Researcher: The target is a Cupin 2 conserved barrel domain protein from Synergistales: MIVKATEQHKVKREALRGGVGSALFGYVVSPGEGREGSRFQMVARIEIEPGASIGYHAHESDEEIYIILSGEGIYNDNGIETRVRPGDTAIAFRGESHGIRNAGDDTLVFWAIIAA

The starting binder is a nanobody: QVQLVESGGGLVQAGGSLRLSCTASGYSGIFNVMAWYRQAPGKERELVAAINSVGRTKYADSVKGRFTISRDNTKNTVSLQMDSLKPEDTAVYYCNAKQYKLFSWLYYEFWGQGTQVTVSS

Modelled complex:
Amino acid sequence: MIVKATEQHKVKREALRGGVGSALFGYVVSPGEGREGSRFQMVARIEIEPGASIGYHAHESDEEIYIILSGEGIYNDNGIETRVRPGDTAIAFRGESHGIRNAGDDTLVFWAIIAA
Amino acid sequence: QVQLVESGGGLVQAGGSLRLSCTASGYSGIFNVMAWYRQAPGKERELVAAINSVGRTKYADSVKGRFTISRDNTKNTVSLQMDSLKPEDTAVYYCNAKQYKLFSWLYYEFWGQGTQVTVSS
Repeated sequence: MIVKATEQHKVKREALRGGVGSALFGYVVSPGEGREGSRFQMVARIEIEPGASIGYHAHESDEEIYIILSGEGIYNDNGIETRVRPGDTAIAFRGESHGIRNAGDDTLVFWAIIAA
Repeated sequence: QVQLVESGGGLVQAGGSLRLSCTASGYSGIFNVMAWYRQAPGKERELVAAINSVGRTKYADSVKGRFTISRDNTKNTVSLQMDSLKPEDTAVYYCNAKQYKLFSWLYYEFWGQGTQVTVSS
């Protein structure tokens, strides 16, 4: 299956996971609308403006990957904050917690993938 | 009332070793992060090393390969093994613990009183 960049379902989400500001989601696989039998729960391109964040949250029964495309962020890896840059990949495995904030001057853009 | 108590500081000659220990009391959970910071006279407090509840670590560039942080989650204890000590490692070392609130961008932070490490040439 191919989803063209122009076919992504755009949704603006406020205070995601108790974070600051808003995040723009371009869904390729929307939560609850995935293919039957697939482990992919969500696939989305996410844009976070300067000063905005996704709040610290747990993945109890799933796991999540962020793949950084552009901008710079501060990723919270189970409490340790580390700068992430384009090309970096961050993983919250099942049972772990994470968040991300845009502490830079440009839009932070990354792919997010949730697998069951 | 959370309390962090450091031990293991002292005077050591350059090239020597020390092991710092810190135990948290008054907290029933597991902190997201436990860390060591240091402050030399006339300088800002700086991160030395941090370790999260799953064992991932972060080190200051100046201590990589010489210092090793570890923790025991069942005892709420964090330790810092300091090898190949240099005079520039002389500082007050502070234990630190952080707990991030779920579904938030806020956290609680706790500090120990500090322990002196002095490295003589």

How does it sit?

Modeller: Every structure and outcome here is a computed prediction, not a measurement. Numbering runs sequentially along each chain, without an antibody scheme.

The binder's Val33 in CDR1 and Ala50, Asn52 and Lys58 in CDR2 gather around target Ile80. Binder Val54 touches target Asn78, and binder Arg56 forms salt bridges with target Asp77 and Glu96. Target Tyr56 meets the binder's Asn32 and, from CDR3, Tyr100, Leu102 and the backbone of Phe103 and Ser104. Binder Trp105 rests on target Val20.

Researcher: What do N52D and Y100E do?

Modeller: They are predicted to diminish binding sharply. Asn52 hydrogen-bonds to the backbone of target Asp77, and Tyr100 lies against target Tyr56 and Glu81. The mutant has no reliable pose, perhaps because both new carboxylates would face acidic residues. The starting design stays.

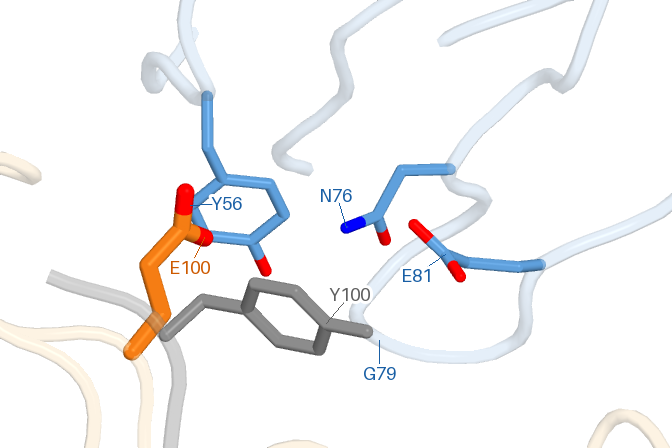
Y100E overlaid on the earlier pose, with the old side chain gray, the new one orange and target Tyr56, Asn76, Gly79 and Glu81 blue. These views use one predicted model apiece and draw its polar contacts as dashes; the text goes by what most predictions agree on, which may be fewer bonds.

Researcher: And Y100W with F103D?

Modeller: This mutant is predicted to bind better and becomes the best design so far. Trp100 keeps tyrosine's packing against target Tyr56, Asn76, Gly79 and Glu81, and adds a hydrogen bond to the Gly79 backbone. Asp103 gives up phenylalanine's contact with target Arg17 and His57 but retains the backbone bond to Tyr56. The indole, a broad ring with a hydrogen-bond donor, may suit this patch, though neither substitution is tested alone.

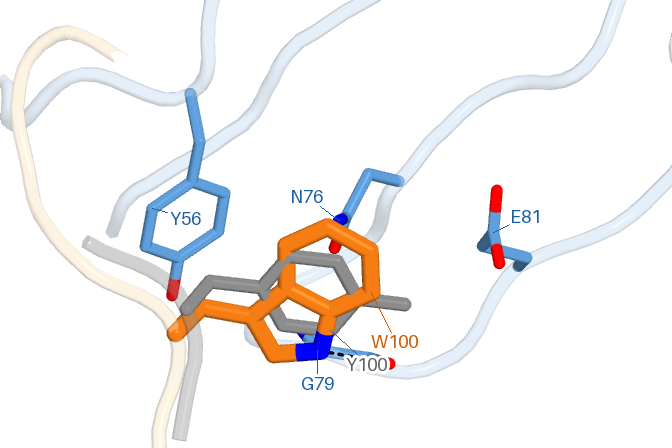
Y100W beside target Tyr56, Asn76, Gly79 and Glu81.

Researcher: Building on that, what about A50G, L102F and D103P?

Modeller: The predicted effect is strongly negative, with no dependable placement. Glycine removes the methyl that touches target Ile80, and phenylalanine enlarges the side chain against target Tyr56 and His57. Proline lacks an amide hydrogen and restricts the loop, which could disturb its backbone pairing with Tyr56.

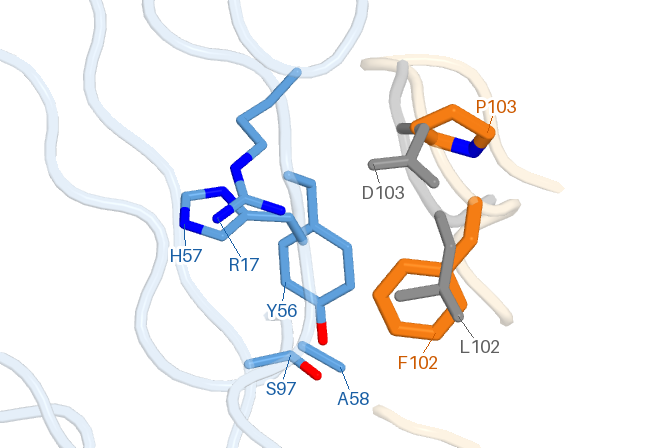
L102F and D103P near target Arg17, Tyr56, His57, Ala58 and Ser97.

Researcher: How do S104T and W105F fare?

Modeller: They are expected to hurt badly. Ser104 makes backbone hydrogen bonds with target Arg17 and Tyr56, while Trp105, in the best design so far, lies against target Gly55, Asn76, Gly99, Ile100 and Arg101. The new contacts are uncertain, but a branched threonine might distort the paired backbone.

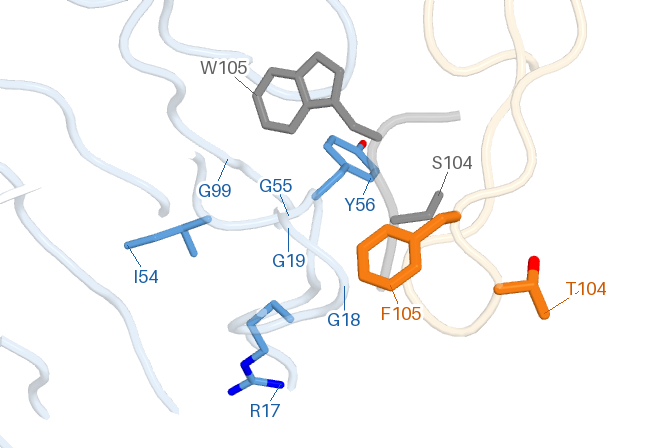
W105F and S104T on the earlier pose, near target Arg17, Gly55, Tyr56 and Gly99.

Researcher: What about N32H, A50F and W100V?

Modeller: This mutant is predicted to bind far worse and cannot be placed reliably. Asn32 only grazes the target. Phenylalanine may crowd target Ile80 where alanine fits, and valine can supply neither tryptophan's broad surface nor its hydrogen bond to target Gly79.

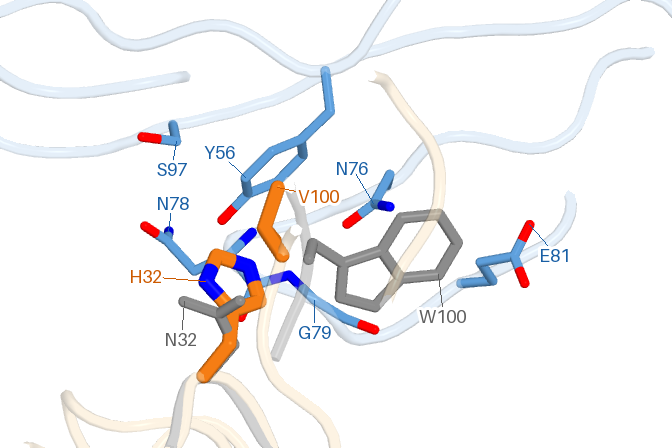
W100V and N32H on the earlier pose, near target Tyr56, Asn78, Gly79 and Glu81.

Researcher: And N32V with W105A?

Modeller: The pair is predicted to be tolerated, with no real change, and is not carried forward. Val32, like asparagine, only brushes target Tyr56, Asn78 and Gly79. Ala105 loses the indole's packing but makes a backbone hydrogen bond with target Gly18, which may compensate.

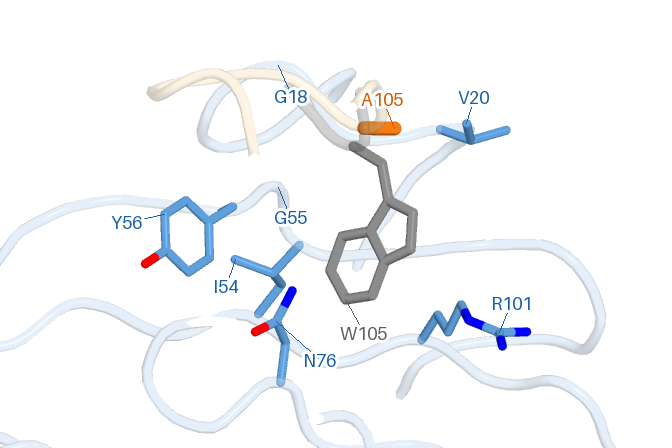
W105A among target Gly18, Val20, Gly55, Asn76 and Arg101.

Researcher: What happens with N52E and W105Q?

Modeller: They are predicted to be very damaging, leaving the pose unresolved. Glutamate puts a longer, negative side chain where Asn52 bonds to target Asp77, possibly causing repulsion. Glutamine replaces the ring lying against target Gly99 and Ile100, though the alanine mutant suggests that ring can be spared.

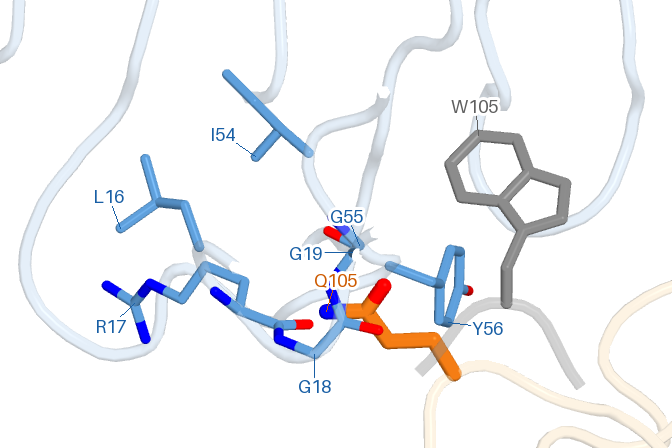
W105Q on the earlier pose, near target Arg17, Gly18, Gly55 and Tyr56.

Researcher: And N32Y plus N52I?

Modeller: These are predicted to diminish binding greatly, and no trustworthy pose emerges. Isoleucine has no polar group to take over Asn52's bond to target Asp77. Tyrosine adds bulk near target Tyr56 and Asn78, so either substitution could be responsible.

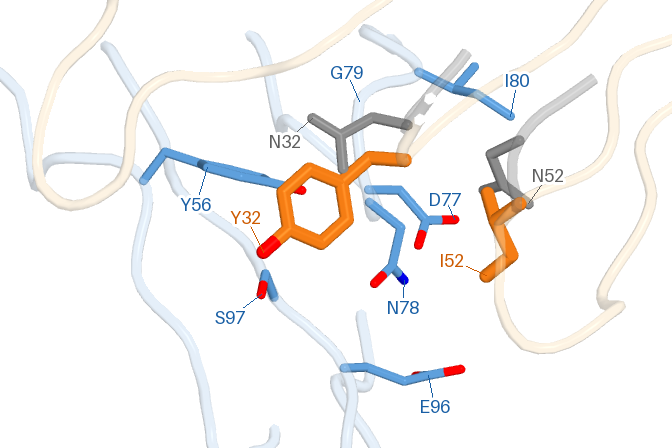
N52I and N32Y near target Tyr56, Asp77, Asn78 and Ile80.

Researcher: What of V33K, A50I and D103T?

Modeller: The predicted effect is heavily negative. Val33 and Ala50 offer compact nonpolar surfaces to target Ile80, where a charged lysine and a larger isoleucine may fit poorly. With the placement uncertain, it is unclear whether Thr103 keeps the backbone bond to target Tyr56.

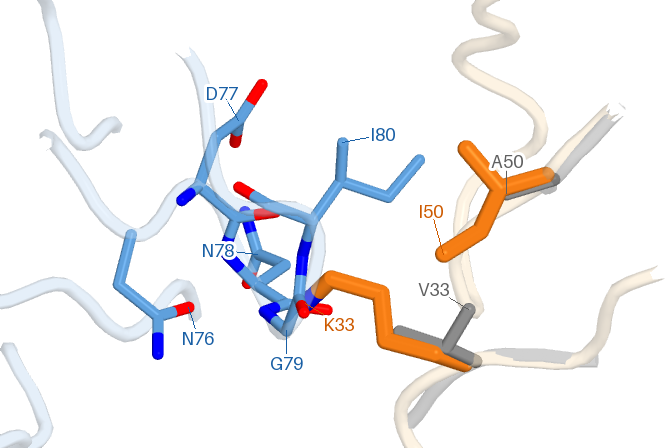
V33K and A50I on the earlier pose, near target Asn78, Gly79 and Ile80.

Researcher: How about N52T, S104Q and W105Y?

Modeller: The mutant is predicted to bind much worse, without a settled pose. Threonine may not reach target Asp77 as Asn52 does. The other substitutions alter both the residue paired with target Arg17 and Tyr56 and the ring against target Gly55, so the cause cannot be singled out.

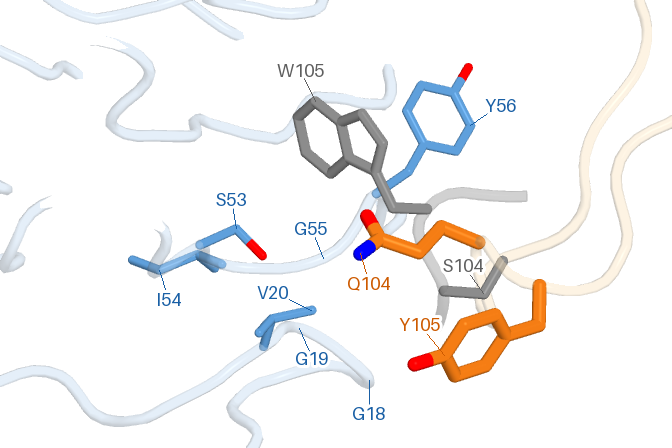
W105Y and S104Q on the earlier pose, near target Gly18, Val20, Gly55 and Tyr56.

Researcher: And A50M with S104R?

Modeller: They are expected to hurt severely. Ala50 sits against target Ile80, and Ser104 lies close enough to target Arg17 to pair backbones. No reliable new contacts are available, but long side chains may lack room, and arginine could repel Arg17.

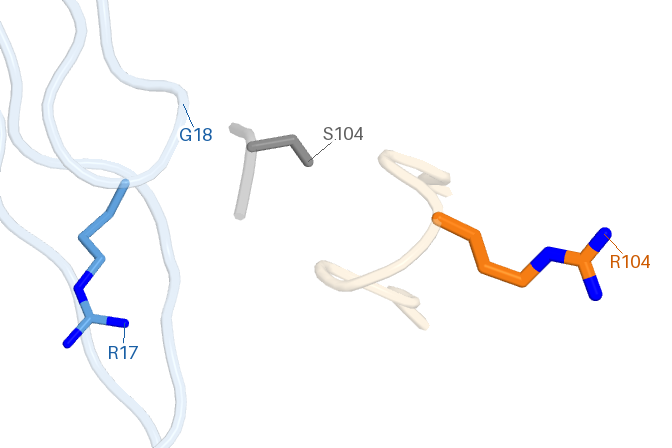
S104R on the earlier pose, beside target Arg17 and Gly18.

Researcher: What do V54F and K58R do?

Modeller: They are predicted to be highly damaging, with no clear docking position. Val54 touches target Asn78, while Lys58 lies along target Ile80 and hydrogen-bonds to the Glu81 backbone. Arginine preserves the charge, so its different geometry or phenylalanine's bulk is a likelier cause.

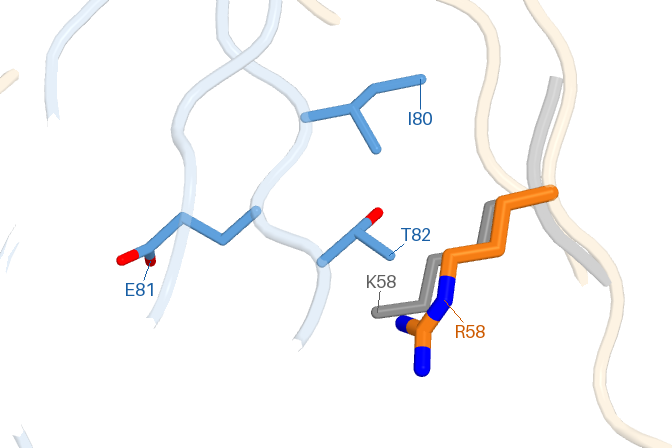
K58R on the earlier pose, beside target Ile80, Glu81 and Thr82.

Researcher: And K58R with N52H instead?

Modeller: That mutant is also predicted to bind far worse, its pose uncertain. A histidine ring may not fit where Asn52 meets target Asp77, Asn78 and Ile80. Arg58 is common to both mutants, which casts suspicion on it without isolating it.

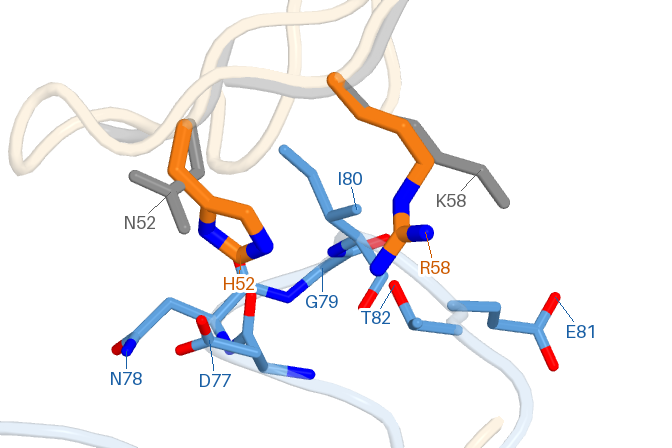
K58R and N52H on the earlier pose, near target Asp77, Asn78, Ile80 and Glu81.

Researcher: What about I51A and S104A?

Modeller: The predicted effect is strongly negative, and the binder has no dependable position. Ile51 only skims target Ile80. Alanine could in principle keep Ser104's backbone bonds to target Arg17 and Tyr56, so the contacts do not explain this loss.

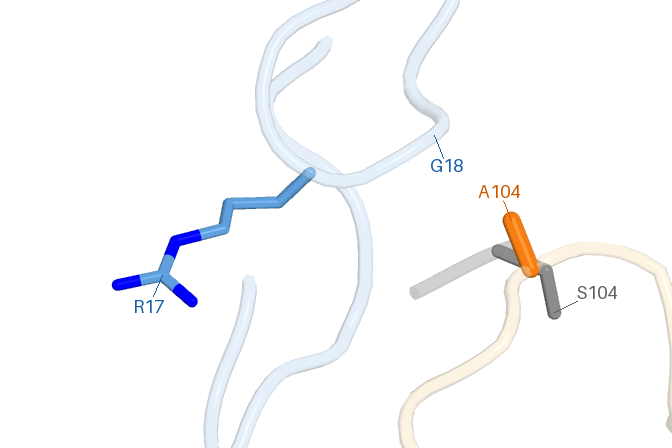
S104A on the earlier pose, beside target Arg17 and Gly18.

Researcher: And N32T, I51A and K58Q?

Modeller: Together they are predicted to boost binding, giving a new best design so far. Thr32 and Ala51 remain marginal to the interface. Gln58 keeps lysine's contact with target Ile80 and its bond to the Glu81 backbone, so a positive charge seems unnecessary there. These unchanged contacts leave the gain unexplained. Since I51A is accommodated here, S104A looks the likelier problem in the previous mutant; perhaps serine's hydroxyl helps shape the loop.

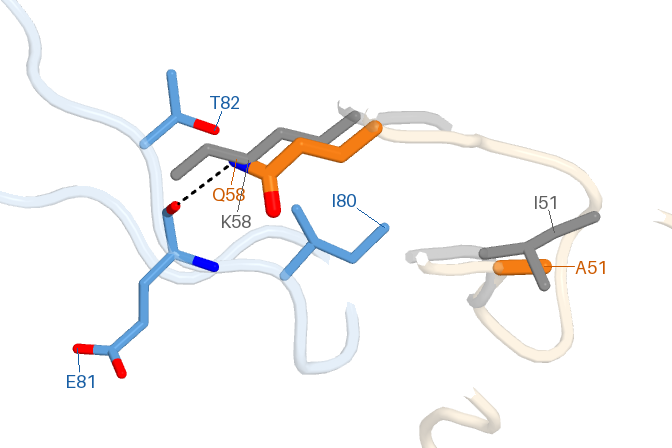
K58Q and I51A near target Ile80, Glu81 and Thr82.

Researcher: From there, what do V33L, V54N and L102F do?

Modeller: They are predicted to diminish binding markedly. Leu33 still touches target Gly79 and Ile80, and Phe102 still meets target Tyr56, His57 and Ala58. Asn54 trades packing against target Asn78 and Glu96 for a hydrogen bond to Asn78.

Elsewhere, binder Asn52 switches its bond from the backbone of target Asp77 to that of Asn78, and binder Gln58 and Trp100 lose theirs to target Glu81 and Gly79. The substitutions may nudge the binder out of alignment with this stretch.

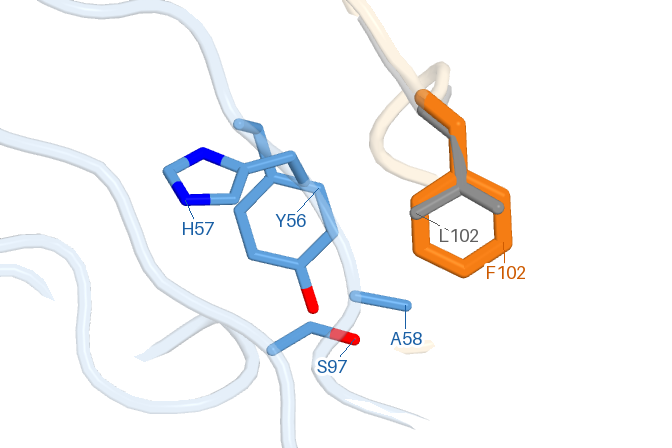
L102F beside target Tyr56, His57, Ala58 and Ser97.

Researcher: How about T57E and K101R?

Modeller: This mutant is predicted to bind worse. Before and after, binder position 57 hardly reaches target Ile80, and binder position 101 hardly reaches target Tyr56. The contacts offer no explanation, although added negative charge near an acidic surface might contribute.

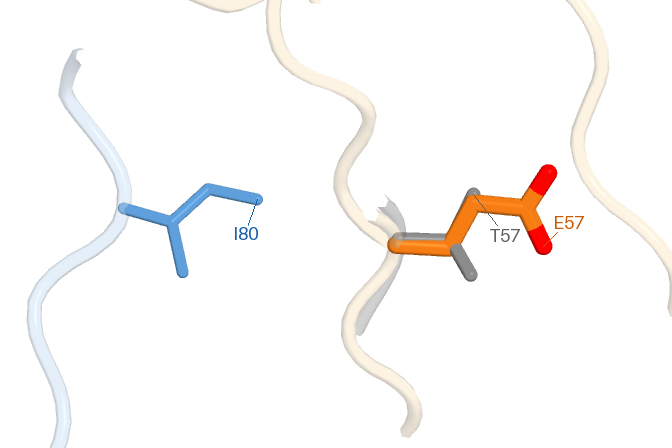
T57E beside target Ile80.

Researcher: And L102H with L106T?

Modeller: The pair is predicted to be advantageous and is carried forward. His102 keeps leucine's packing against target Tyr56, His57 and Ala58 and adds a hydrogen bond to target Ser97, suggesting that a ring with polar nitrogens suits this spot. Binder Trp105 also gains a hydrogen bond to target Glu81. Position 106 has no steady target contact as either residue, but could act through the loop's shape, so the credit belongs to the pair.

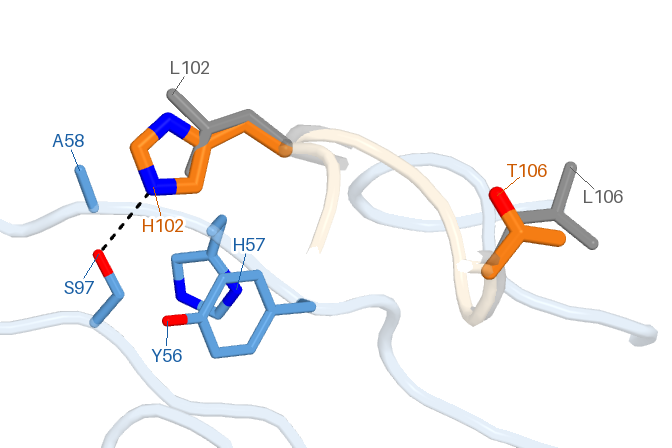
L102H and L106T with target Tyr56, His57, Ala58 and Ser97.

Researcher: What about V33Q and W100Y?

Modeller: They are expected to hurt greatly. Gln33 touches target Gly79 but loses Ile80, while Tyr100 keeps the aromatic packing but loses the bond to the Gly79 backbone. Binder Val54, His102 and Trp105 also lose contact with target Glu96, Ala58 and Gly55, respectively. Binder Thr32 gains packing against target Gly79, and binder Asp103 a salt bridge with target Arg17, but these apparently do not make up the difference.

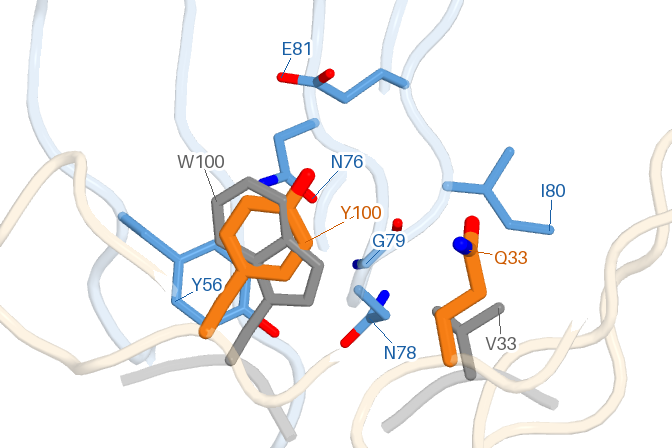
W100Y and V33Q near target Tyr56, Gly79, Ile80 and Glu81.

Researcher: Which design is best overall?

Modeller: The one carrying N32T, I51A, K58Q, Y100W, L102H, F103D and L106T. It is predicted to bind far better than the start, with a confidently modelled interface. Its sequence is: QVQLVESGGGLVQAGGSLRLSCTASGYSGIFTVMAWYRQAPGKERELVAAANSVGRTQYADSVKGRFTISRDNTKNTVSLQMDSLKPEDTAVYYCNAKQWKHDSWTYYEFWGQGTQVTVSS

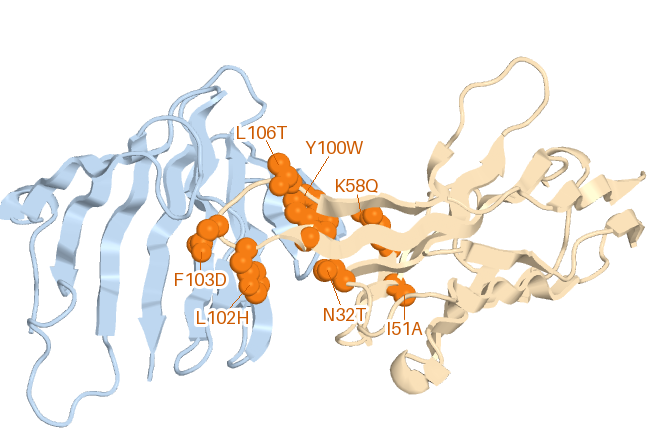
The whole final complex, with the target pale blue, the binder pale orange and side chains that differ from the start as orange spheres.

Researcher: What does this target want from a binder?

Modeller: Around target Asp77 to Glu81, the predictions favor compact nonpolar side chains at binder Val33, Ala50 and Val54, with neutral amides at Asn52 and Gln58 bonding to the target's backbone. Binder Arg56, never varied, pairs with target Asp77 and Glu96.

Around target Tyr56, they favor rings that both pack and hydrogen-bond, as binder Trp100 and His102 do, followed by backbone pairing through Asp103 and Ser104. Binder Trp105 packs broadly, though alanine is tolerated there in one pairing.

They disfavor replacing binder Asn52 or Ser104, resizing Ala50, lengthening Val33, and putting arginine at 58 or a nonaromatic residue at 100. Because every mutant combines substitutions, these preferences are inferred from patterns across them.